# Side-chain edits in a minibinder for ribosomal protein L29

The target was 50S ribosomal protein L29 from Candidatus Nomurabacteria.

Target sequence: MKENNNIERNTNFDFKLPKSFKSTEDAEEFGKNATQKQIEVLKTRREQLLIEFQEEMKKSRNQKAANIATQAQFCREAFEAYEKKLKSIK

Starting minibinder sequence: MEESKKKLKKLMNKYLEKAKKYLKELDEILEKTKDEELRKEIQKVQKKIMRLLYELVGSDDLEKIEKIFKKITKLFNDFIKKYKKRKKQ

This is the structural model for those sequences.
């Protein structure tokens, strides 16, 4: 159906998305200032990170996988911060 | 409710850091161990912890993440106890 190229091109077009988050504070700051489109990309990125987690786990790259899990959690914190901001605006 | 989300976030980050430390300690033992049966046991424990980490990150419930982390800690502690006993032989 839709090619992965469309998803990657959309991600490249929105190049304000950070490669990684340094902390909960960093993730929440990004989420509060993010656009809806950036948040949609972050939700997709979290899903992809969890797939990569399982792949690295299969390869016994446990430290790399654990770091991926941390990044997936930061992505969640970012889009939850965005959603909290939306509720306050109503 | 927002206080629960704040506490969950704090505990999640704490549990992830502790799990990473447990995995690092297991890696250090694995690096210095030549016994193939022990190496397989370490890798088996690491895999179990990693599966629980996957569940941990997907959880949005304080009680659930506490239960998952207790399992991670038990896996680590049970192995360390066995390892110390084996090393004395």
């Amino acid at each position: 159906m839709k090619e992965n190229n469309n998803i990657e091109r959309n991600t490249n077009f929105d190049f304000k998305l950070p490669k990684s988050f340094k902390s909960t504070e960093d993730a929440e700051e990004f989420g509060k200032n993010a656009t809806q489109k950036q948040i949609e990309v972050l939700k997709t990125r979290r899903e992809q990170l969890l797939i990569e987690f399982q792949e690295e786990m299969k390869k016994s790259r446990n430290q790399k996988a654990a770091n991926i899990a941390t990044q997936a959690q930061f992505c969640r914190e970012a889009f939850e911060a965005y959603e909290k901001k939306l509720k306050s605006i109503k | 409710m927002e206080e629960s989300k704040k506490k969950l976030k704090k505990l999640m980050n704490k549990y992830l850091e502790k799990a990473k430390k447990y995995l690092k300690e297991l890696d250090e033992i694995l690096e210095k161990t030549k016994d193939e049966e022990l190496r397989k046991e370490i890798q088996k424990v690491q895999k179990k912890i990693m599966r629980l980490l996957y569940e941990l990150v997907g959880s949005d419930d304080l009680e659930k993440i506490e239960k998952i982390f207790k399992k991670i800690t038990k896996l680590f502690n049970d192995f360390i106890k066995k390892y110390k006993k084996r090393k004395k032989q």

All structures and binding outcomes below were computed from models of the complex, not measured.

## Step 1: K20->P, G58->E, D60->W

Editing the binder with K20->P, G58->E and D60->W gave poorer predicted binding, and the starting design remained the running best. Binder K20, in helix 1, had rested against target A66 and hydrogen-bonded to target N67 and T70, with a backbone hydrogen bond to Q63. Binder G58 and D60, at the end of helix 2 and in the following loop, had only grazed target R76. The variant could not be placed reliably. Proline disrupts helices and cannot donate hydrogen bonds, making it a plausible but unisolated cause.

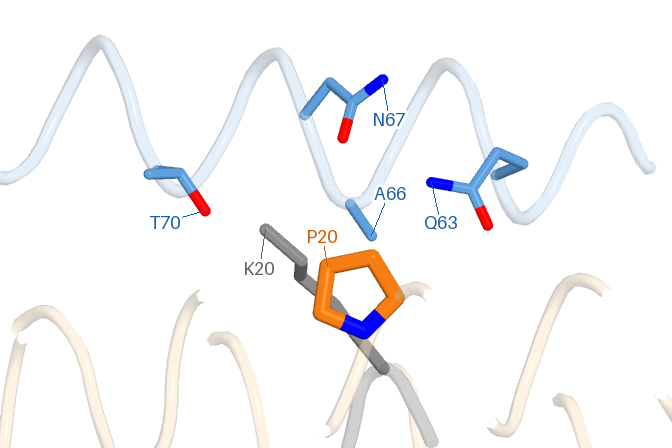
Binder edit K20->P near target Q63, A66, N67 and T70, with the old side chain gray, the new one orange and target residues blue. Throughout, dashed lines are the polar contacts of just the one model drawn; a bond that most other predictions lack is treated as absent in the text.

## Step 2: K20->M

The K20->M variant was predicted to bind less strongly than the running best and was discarded. Its position on the target was uncertain. Methionine suits a helix and retains a long side chain, but lacks lysine's charged amino group. This suggested that the polar patch around target N67 and T70 needed a hydrogen-bond donor, which neither methionine nor proline supplied.

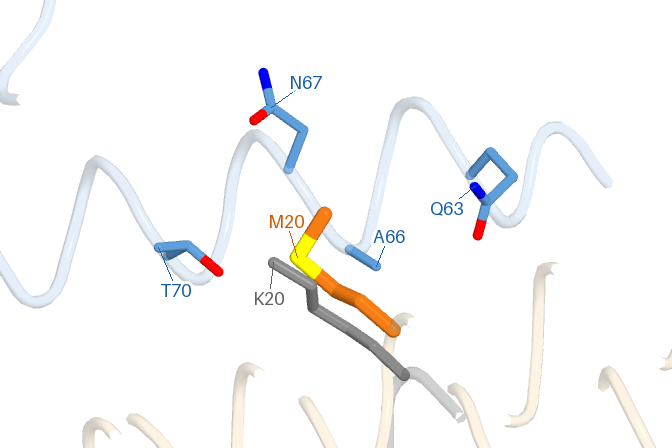
Binder edit K20->M near target Q63, A66, N67 and T70.

## Step 3: M12->L, S59->D

The combination of M12->L and S59->D seemed to hurt predicted binding and was dropped. Binder M12, in helix 1, had lain against target Q73, while loop residue S59 had a backbone hydrogen bond with target R76. No dependable model of the new complex emerged. Branched leucine may have fitted less well than flexible methionine, or aspartate may have altered the loop.

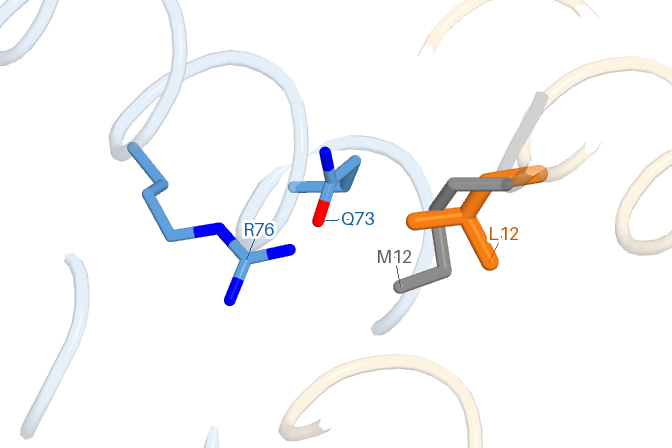
Binder edit M12->L near target Q73 and R76.

## Step 4: R51->S, Y54->F

The modeled interaction between the target and the R51->S, Y54->F variant suffered, so neither edit was kept. In binder helix 2, R51 had touched target M57, and Y54 had covered target L50, F53 and Q54. The new binding mode was unresolved. Serine removed most of a long side chain and phenylalanine removed a hydroxyl; either loss could have mattered.

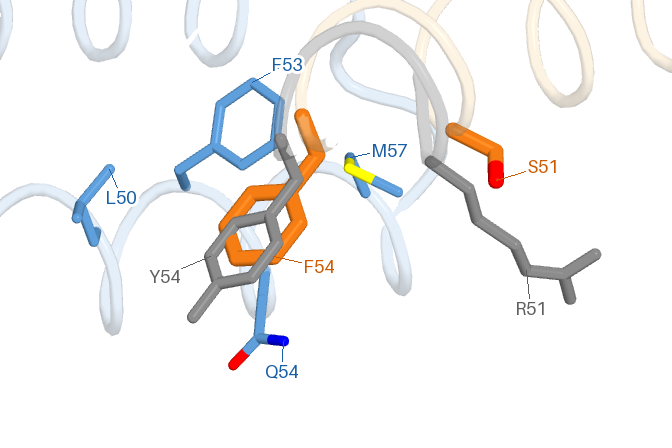
Binder edits Y54->F and R51->S near target L50, F53, Q54 and M57.

## Step 5: N13->K, M50->L

The result for N13->K with M50->L was improved predicted binding, and this variant became the running best. In helix 2, binder L50 kept methionine's contacts with target F53, M57 and N62, though not A65. Binder L53 also gained contact with target A66 and A69. In helix 1, binder K13 gave up asparagine's hydrogen bonds to target T24 and E77 and only brushed E25. A better fit on the hydrophobic patch was the likely explanation, although the edits were not separated.

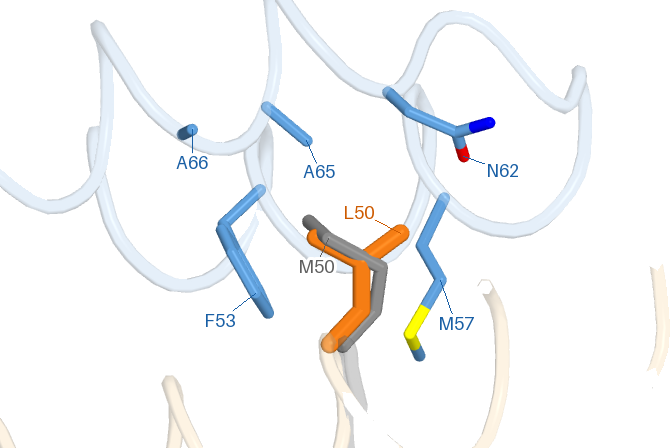
Binder edit M50->L near target F53, M57, N62, A65 and A66.

## Step 6: K9->R, K10->A, D60->T

The K9->R, K10->A, D60->T variant was predicted to bind more strongly than the running best and replaced it. In helix 1, binder R9 preserved lysine's salt bridge to target E28 and lay against target E77. Arginine's broad, positively charged end may have suited these acidic residues. Binder position 10 had no lasting target contact before or after, and position 60 stayed at the fringe of target R76. Binder K20 also regained a hydrogen bond to target T70.

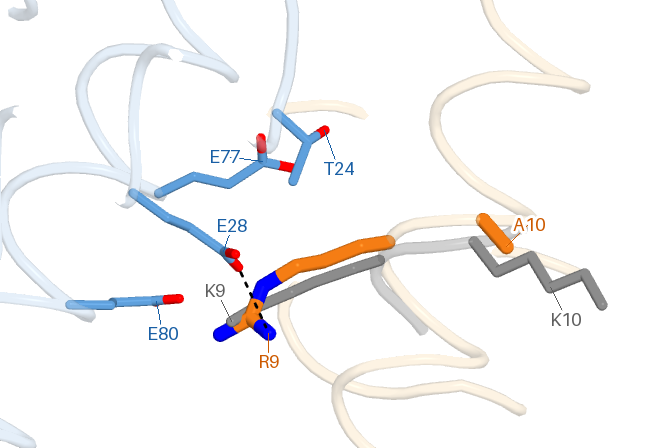
Binder edits K9->R and K10->A near target T24, E28, E77 and E80.

## Step 7: L8->H, Q46->G, T60->D

Together, L8->H, Q46->G and T60->D seemed to help predicted binding and were carried forward, restoring the original D60. Binder Q46, in helix 2, had hydrogen-bonded to target N62, which glycine scarcely reached. Instead, binder D27 in helix 1 met target N62 and hydrogen-bonded to the backbone of Q63, while binder K24 also touched Q63. Removing glutamine may have let helix 1 settle closer there. Binder H8 stayed clear of the target and D60 remained peripheral. The gain came despite losing the binder K20 bond to target T70 and the binder Y54 contact with target Q54.

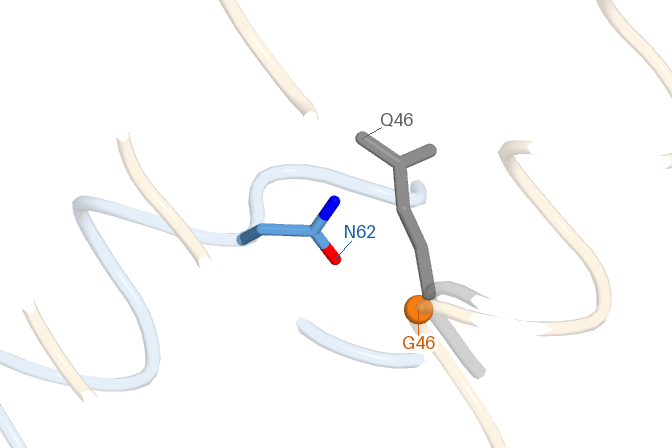
Binder edit Q46->G near target N62.

## Step 8: D27->Q, G46->S, D60->W

The predicted interaction suffered with D27->Q, G46->S and D60->W, and the running best stood. Binder Q27 lost aspartate's hydrogen bonds to target N62 and Q63, and binder L23 also left N62. Binder S46 remained marginal to N62, while W60 now leaned on target R76. That contact and smaller gains elsewhere apparently did not compensate for the losses around N62.

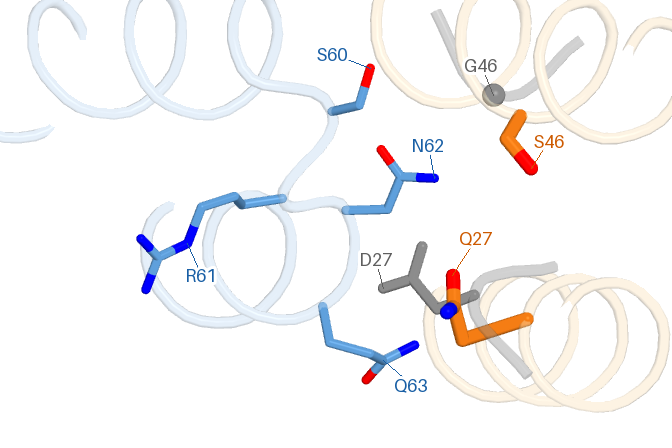
Binder edits D27->Q and G46->S near target S60, R61, N62 and Q63.

## Step 9: K47->N, Y54->A

The outcome of K47->N with Y54->A was much poorer predicted binding, and both edits were rejected. In helix 2, binder K47 had lain along target M57 and K58, and binder Y54 against target L50 and F53. No trustworthy placement was found for the variant. Both replacements were smaller, so they probably left hydrophobic target surface uncovered.

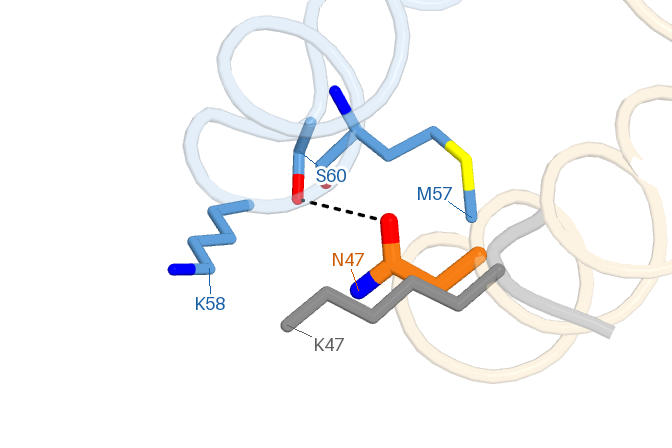
Binder edit K47->N near target M57, K58 and S60.

## Step 10: G46->N, K47->F, R51->E

The G46->N, K47->F, R51->E variant was expected to bind about as strongly as the running best, which was retained. Binder N46 made fuller contact with target N62 than glycine had. Binder F47 kept the contact with target M57 but not K58, and E51 pressed more closely on M57 than arginine had. Binder H8 and K20 gained hydrogen bonds to target R76 and N67, respectively, while binder R9 and L23 lost packing. These shifts may have canceled out.

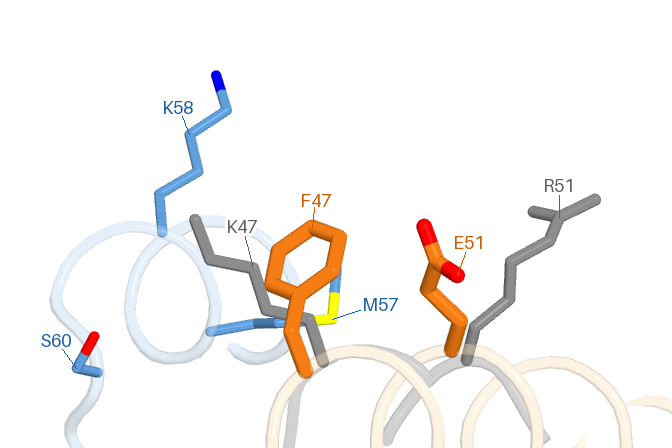
Binder edits K47->F and R51->E near target M57, K58 and S60.

## Step 11: D27->L

The D27->L edit seemed to hurt predicted binding severely and was not kept. The model gave no clear position for the binder. Leucine is close to aspartate in size but cannot accept side-chain hydrogen bonds from target N62 or the Q63 backbone. As a single edit, it pointed to a need for polar chemistry at this site.

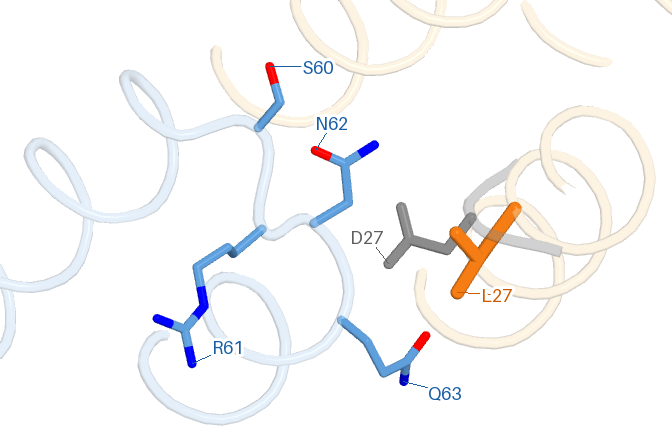
Binder edit D27->L near target S60, R61, N62 and Q63.

## Step 12: D27->F, Q43->N

The modeled interaction suffered greatly with D27->F and Q43->N, leaving the running best unchanged. The variant had no well-defined binding mode. Phenylalanine put a bulky nonpolar ring where binder D27 had bonded to target N62 and Q63, consistent with the leucine result. Shortening binder Q43, in helix 2, may also have cost its contact with target S60.

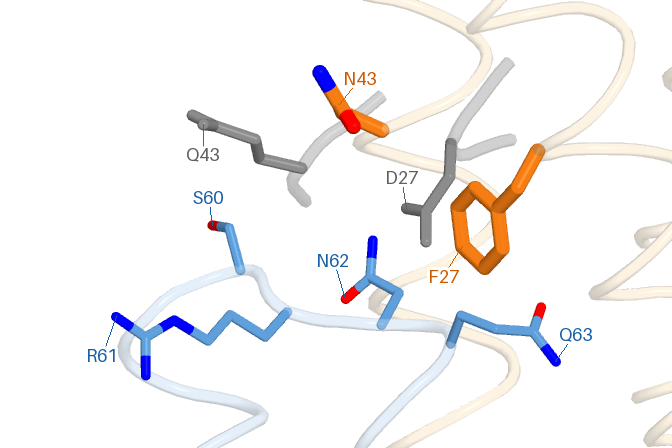
Binder edits D27->F and Q43->N near target S60, R61, N62 and Q63.

## Step 13: R9->H, L23->Y, V57->N

The net effect of R9->H, L23->Y and V57->N was far poorer predicted binding, and the set was discarded. Binder R9 had formed a salt bridge with target E28, and L23 in helix 1 had touched target N62. Binder V57, late in helix 2, had sat against target A69, with backbone hydrogen bonds to R46 and R76. The new complex was too uncertain to interpret. Lost charge at position 9, added bulk at 23 or polarity at 57 could each have contributed.

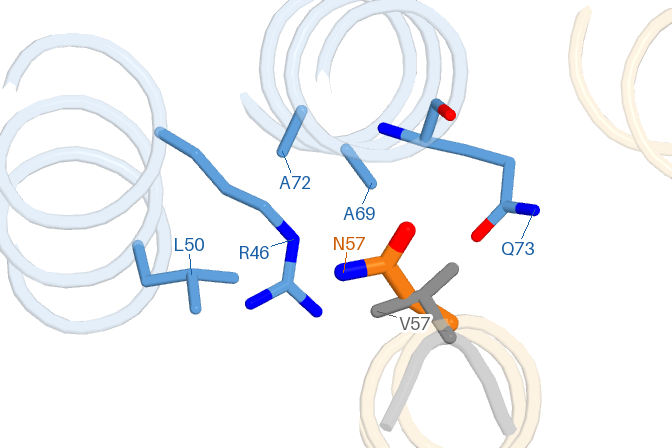
Binder edit V57->N near target R46, L50, A69, A72 and Q73.

## Step 14: K13->R, L23->Y, L53->F

The K13->R, L23->Y, L53->F variant was predicted to bind far less strongly than the running best and was dropped. Binder K13 had been only loosely near target E25, whereas binder L23 had contacted target N62 and binder L53 had fitted against target A66 and A69. No convincing arrangement was obtained. Aromatic rings at the latter positions may have held the helices away from the target.

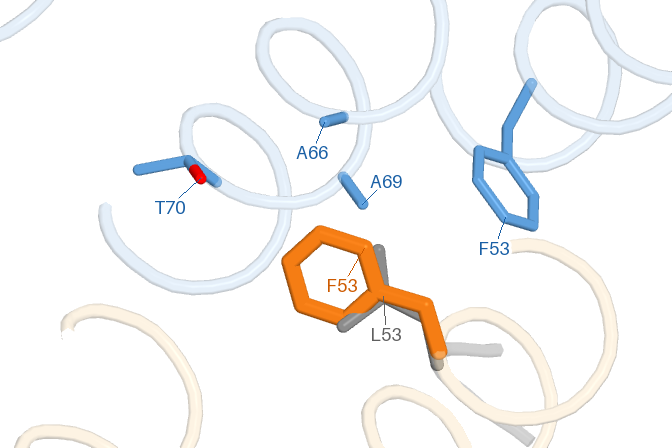
Binder edit L53->F near target F53, A66, A69 and T70.

## Step 15: D27->E, L50->I, L53->F

The combination of D27->E, L50->I and L53->F seemed to hurt predicted binding sharply and was rejected. The binder's placement was again doubtful. Glutamate kept the charge of binder D27, but its extra length may have misaligned the bonds to target N62 and Q63. Isoleucine changed the branching of binder L50, which had nestled among target F53, M57, N62 and A65, and phenylalanine enlarged nearby binder L53. Their separate effects were unknown.

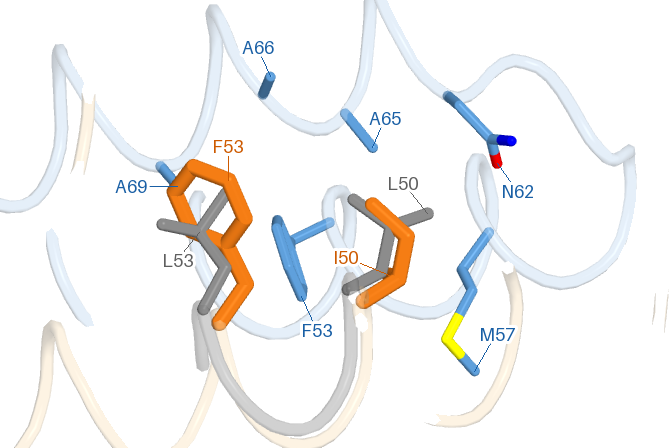
Binder edits L50->I and L53->F near target F53, M57, N62, A65, A66 and A69.

## Step 16: R9->E, L23->Y, K47->A

The predicted interaction suffered heavily with R9->E, L23->Y and K47->A, so the running best stayed. No reliable complex was modeled. Glutamate at binder position 9 would be expected to repel target E28 and E77, and alanine offered little to replace binder K47 against target M57. L23->Y had accompanied other large losses but was never tested alone.

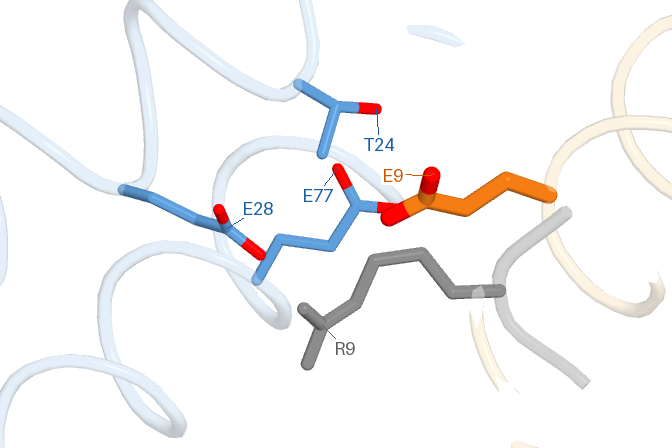
Binder edit R9->E near target T24, E28 and E77.

## Step 17: K47->F

K47->F alone gave improved predicted binding and became the running best. Binder F47 stayed against target M57 and left target K58. The ring probably suited methionine better than lysine had, and it removed a positive charge beside K58. Binder Y54 regained target Q54, although binder R9 and K24 lost some packing. The comparison with step 10 suggested that G46->N, R51->E or both had offset this benefit.

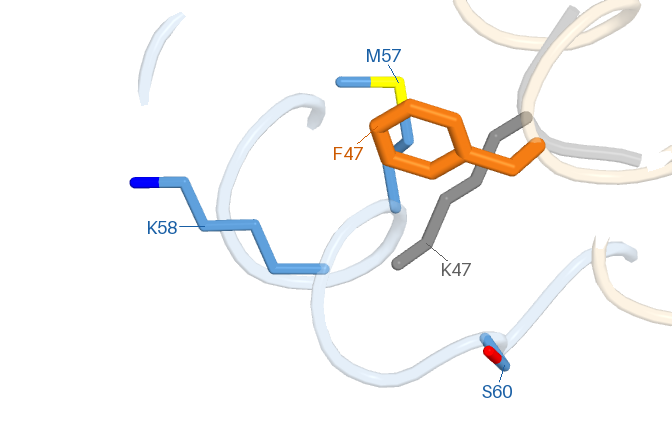
Binder edit K47->F near target M57, K58 and S60.

## Step 18: R51->K

The R51->K variant was predicted to bind about as strongly as the running best and was not adopted. Both binder side chains lay against target M57. That contact appeared to depend on a long side-chain stem more than on arginine's particular end group.

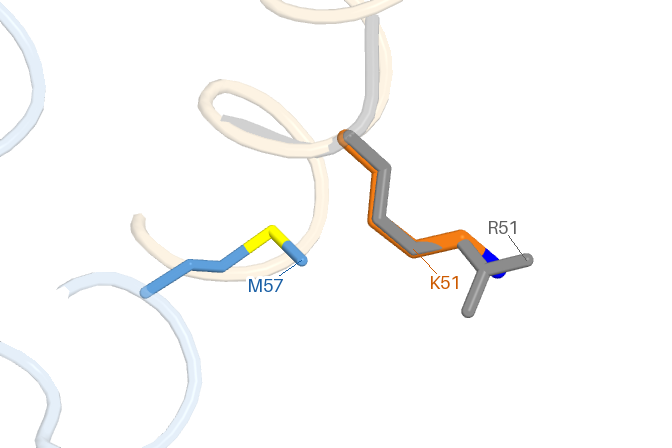
Binder edit R51->K near target M57.

## Step 19: L62->V

The L62->V edit seemed to make no appreciable difference to predicted binding, and the running best was kept. Binder position 62 lay in helix 3, where neither leucine nor valine had persistent contact with the target.

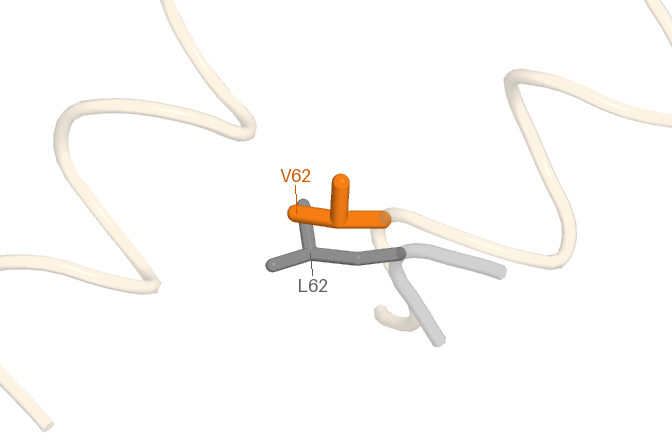
Binder edit L62->V, with no target residue close enough to be drawn.

## The final design and the target's preferences

The best design overall came from step 17 and carried L8->H, K9->R, K10->A, N13->K, Q46->G, K47->F and M50->L. It was predicted to bind far better than the starting design, with a confidently modeled interface.

Final sequence: MEESKKKHRALMKKYLEKAKKYLKELDEILEKTKDEELRKEIQKVGFKILRLLYELVGSDDLEKIEKIFKKITKLFNDFIKKYKKRKKQ

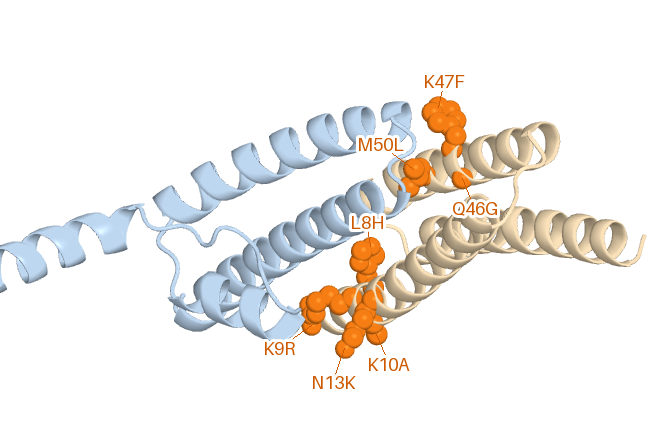
The whole final complex, with the target pale blue, the binder pale orange and side chains that differ from the start as orange spheres.

The predictions favored a hydrophobic face on binder helix 2. Binder F47 covered target M57, leucines at 50 and 53 fitted the patch formed by target F53, A65, A66 and A69, and binder Y54 met target L50, F53 and Q54. Binder V57 lay against target A69 and A72, while backbone hydrogen bonds at binder V57 and S59 reached target R46 and R76. Position 51 accepted arginine or lysine, and glycine at 46 may have left useful room near target N62.

On binder helix 1, the predictions favored a short hydrogen-bond acceptor, D27, at target N62, and lysine at 20 beside target N67 and T70. They also favored arginine at 9, facing target E28, E77 and E80. Binder M12 and L16 supplied packing against target Q73.

The clearest edits to avoid were nonpolar replacements at binder positions 20 and 27. Longer polar residues at 27, aromatic rings at 23 or 53, small residues at 47 or 54, and loss of positive charge at 9 were also disfavored in the predictions, though only in combination with other edits.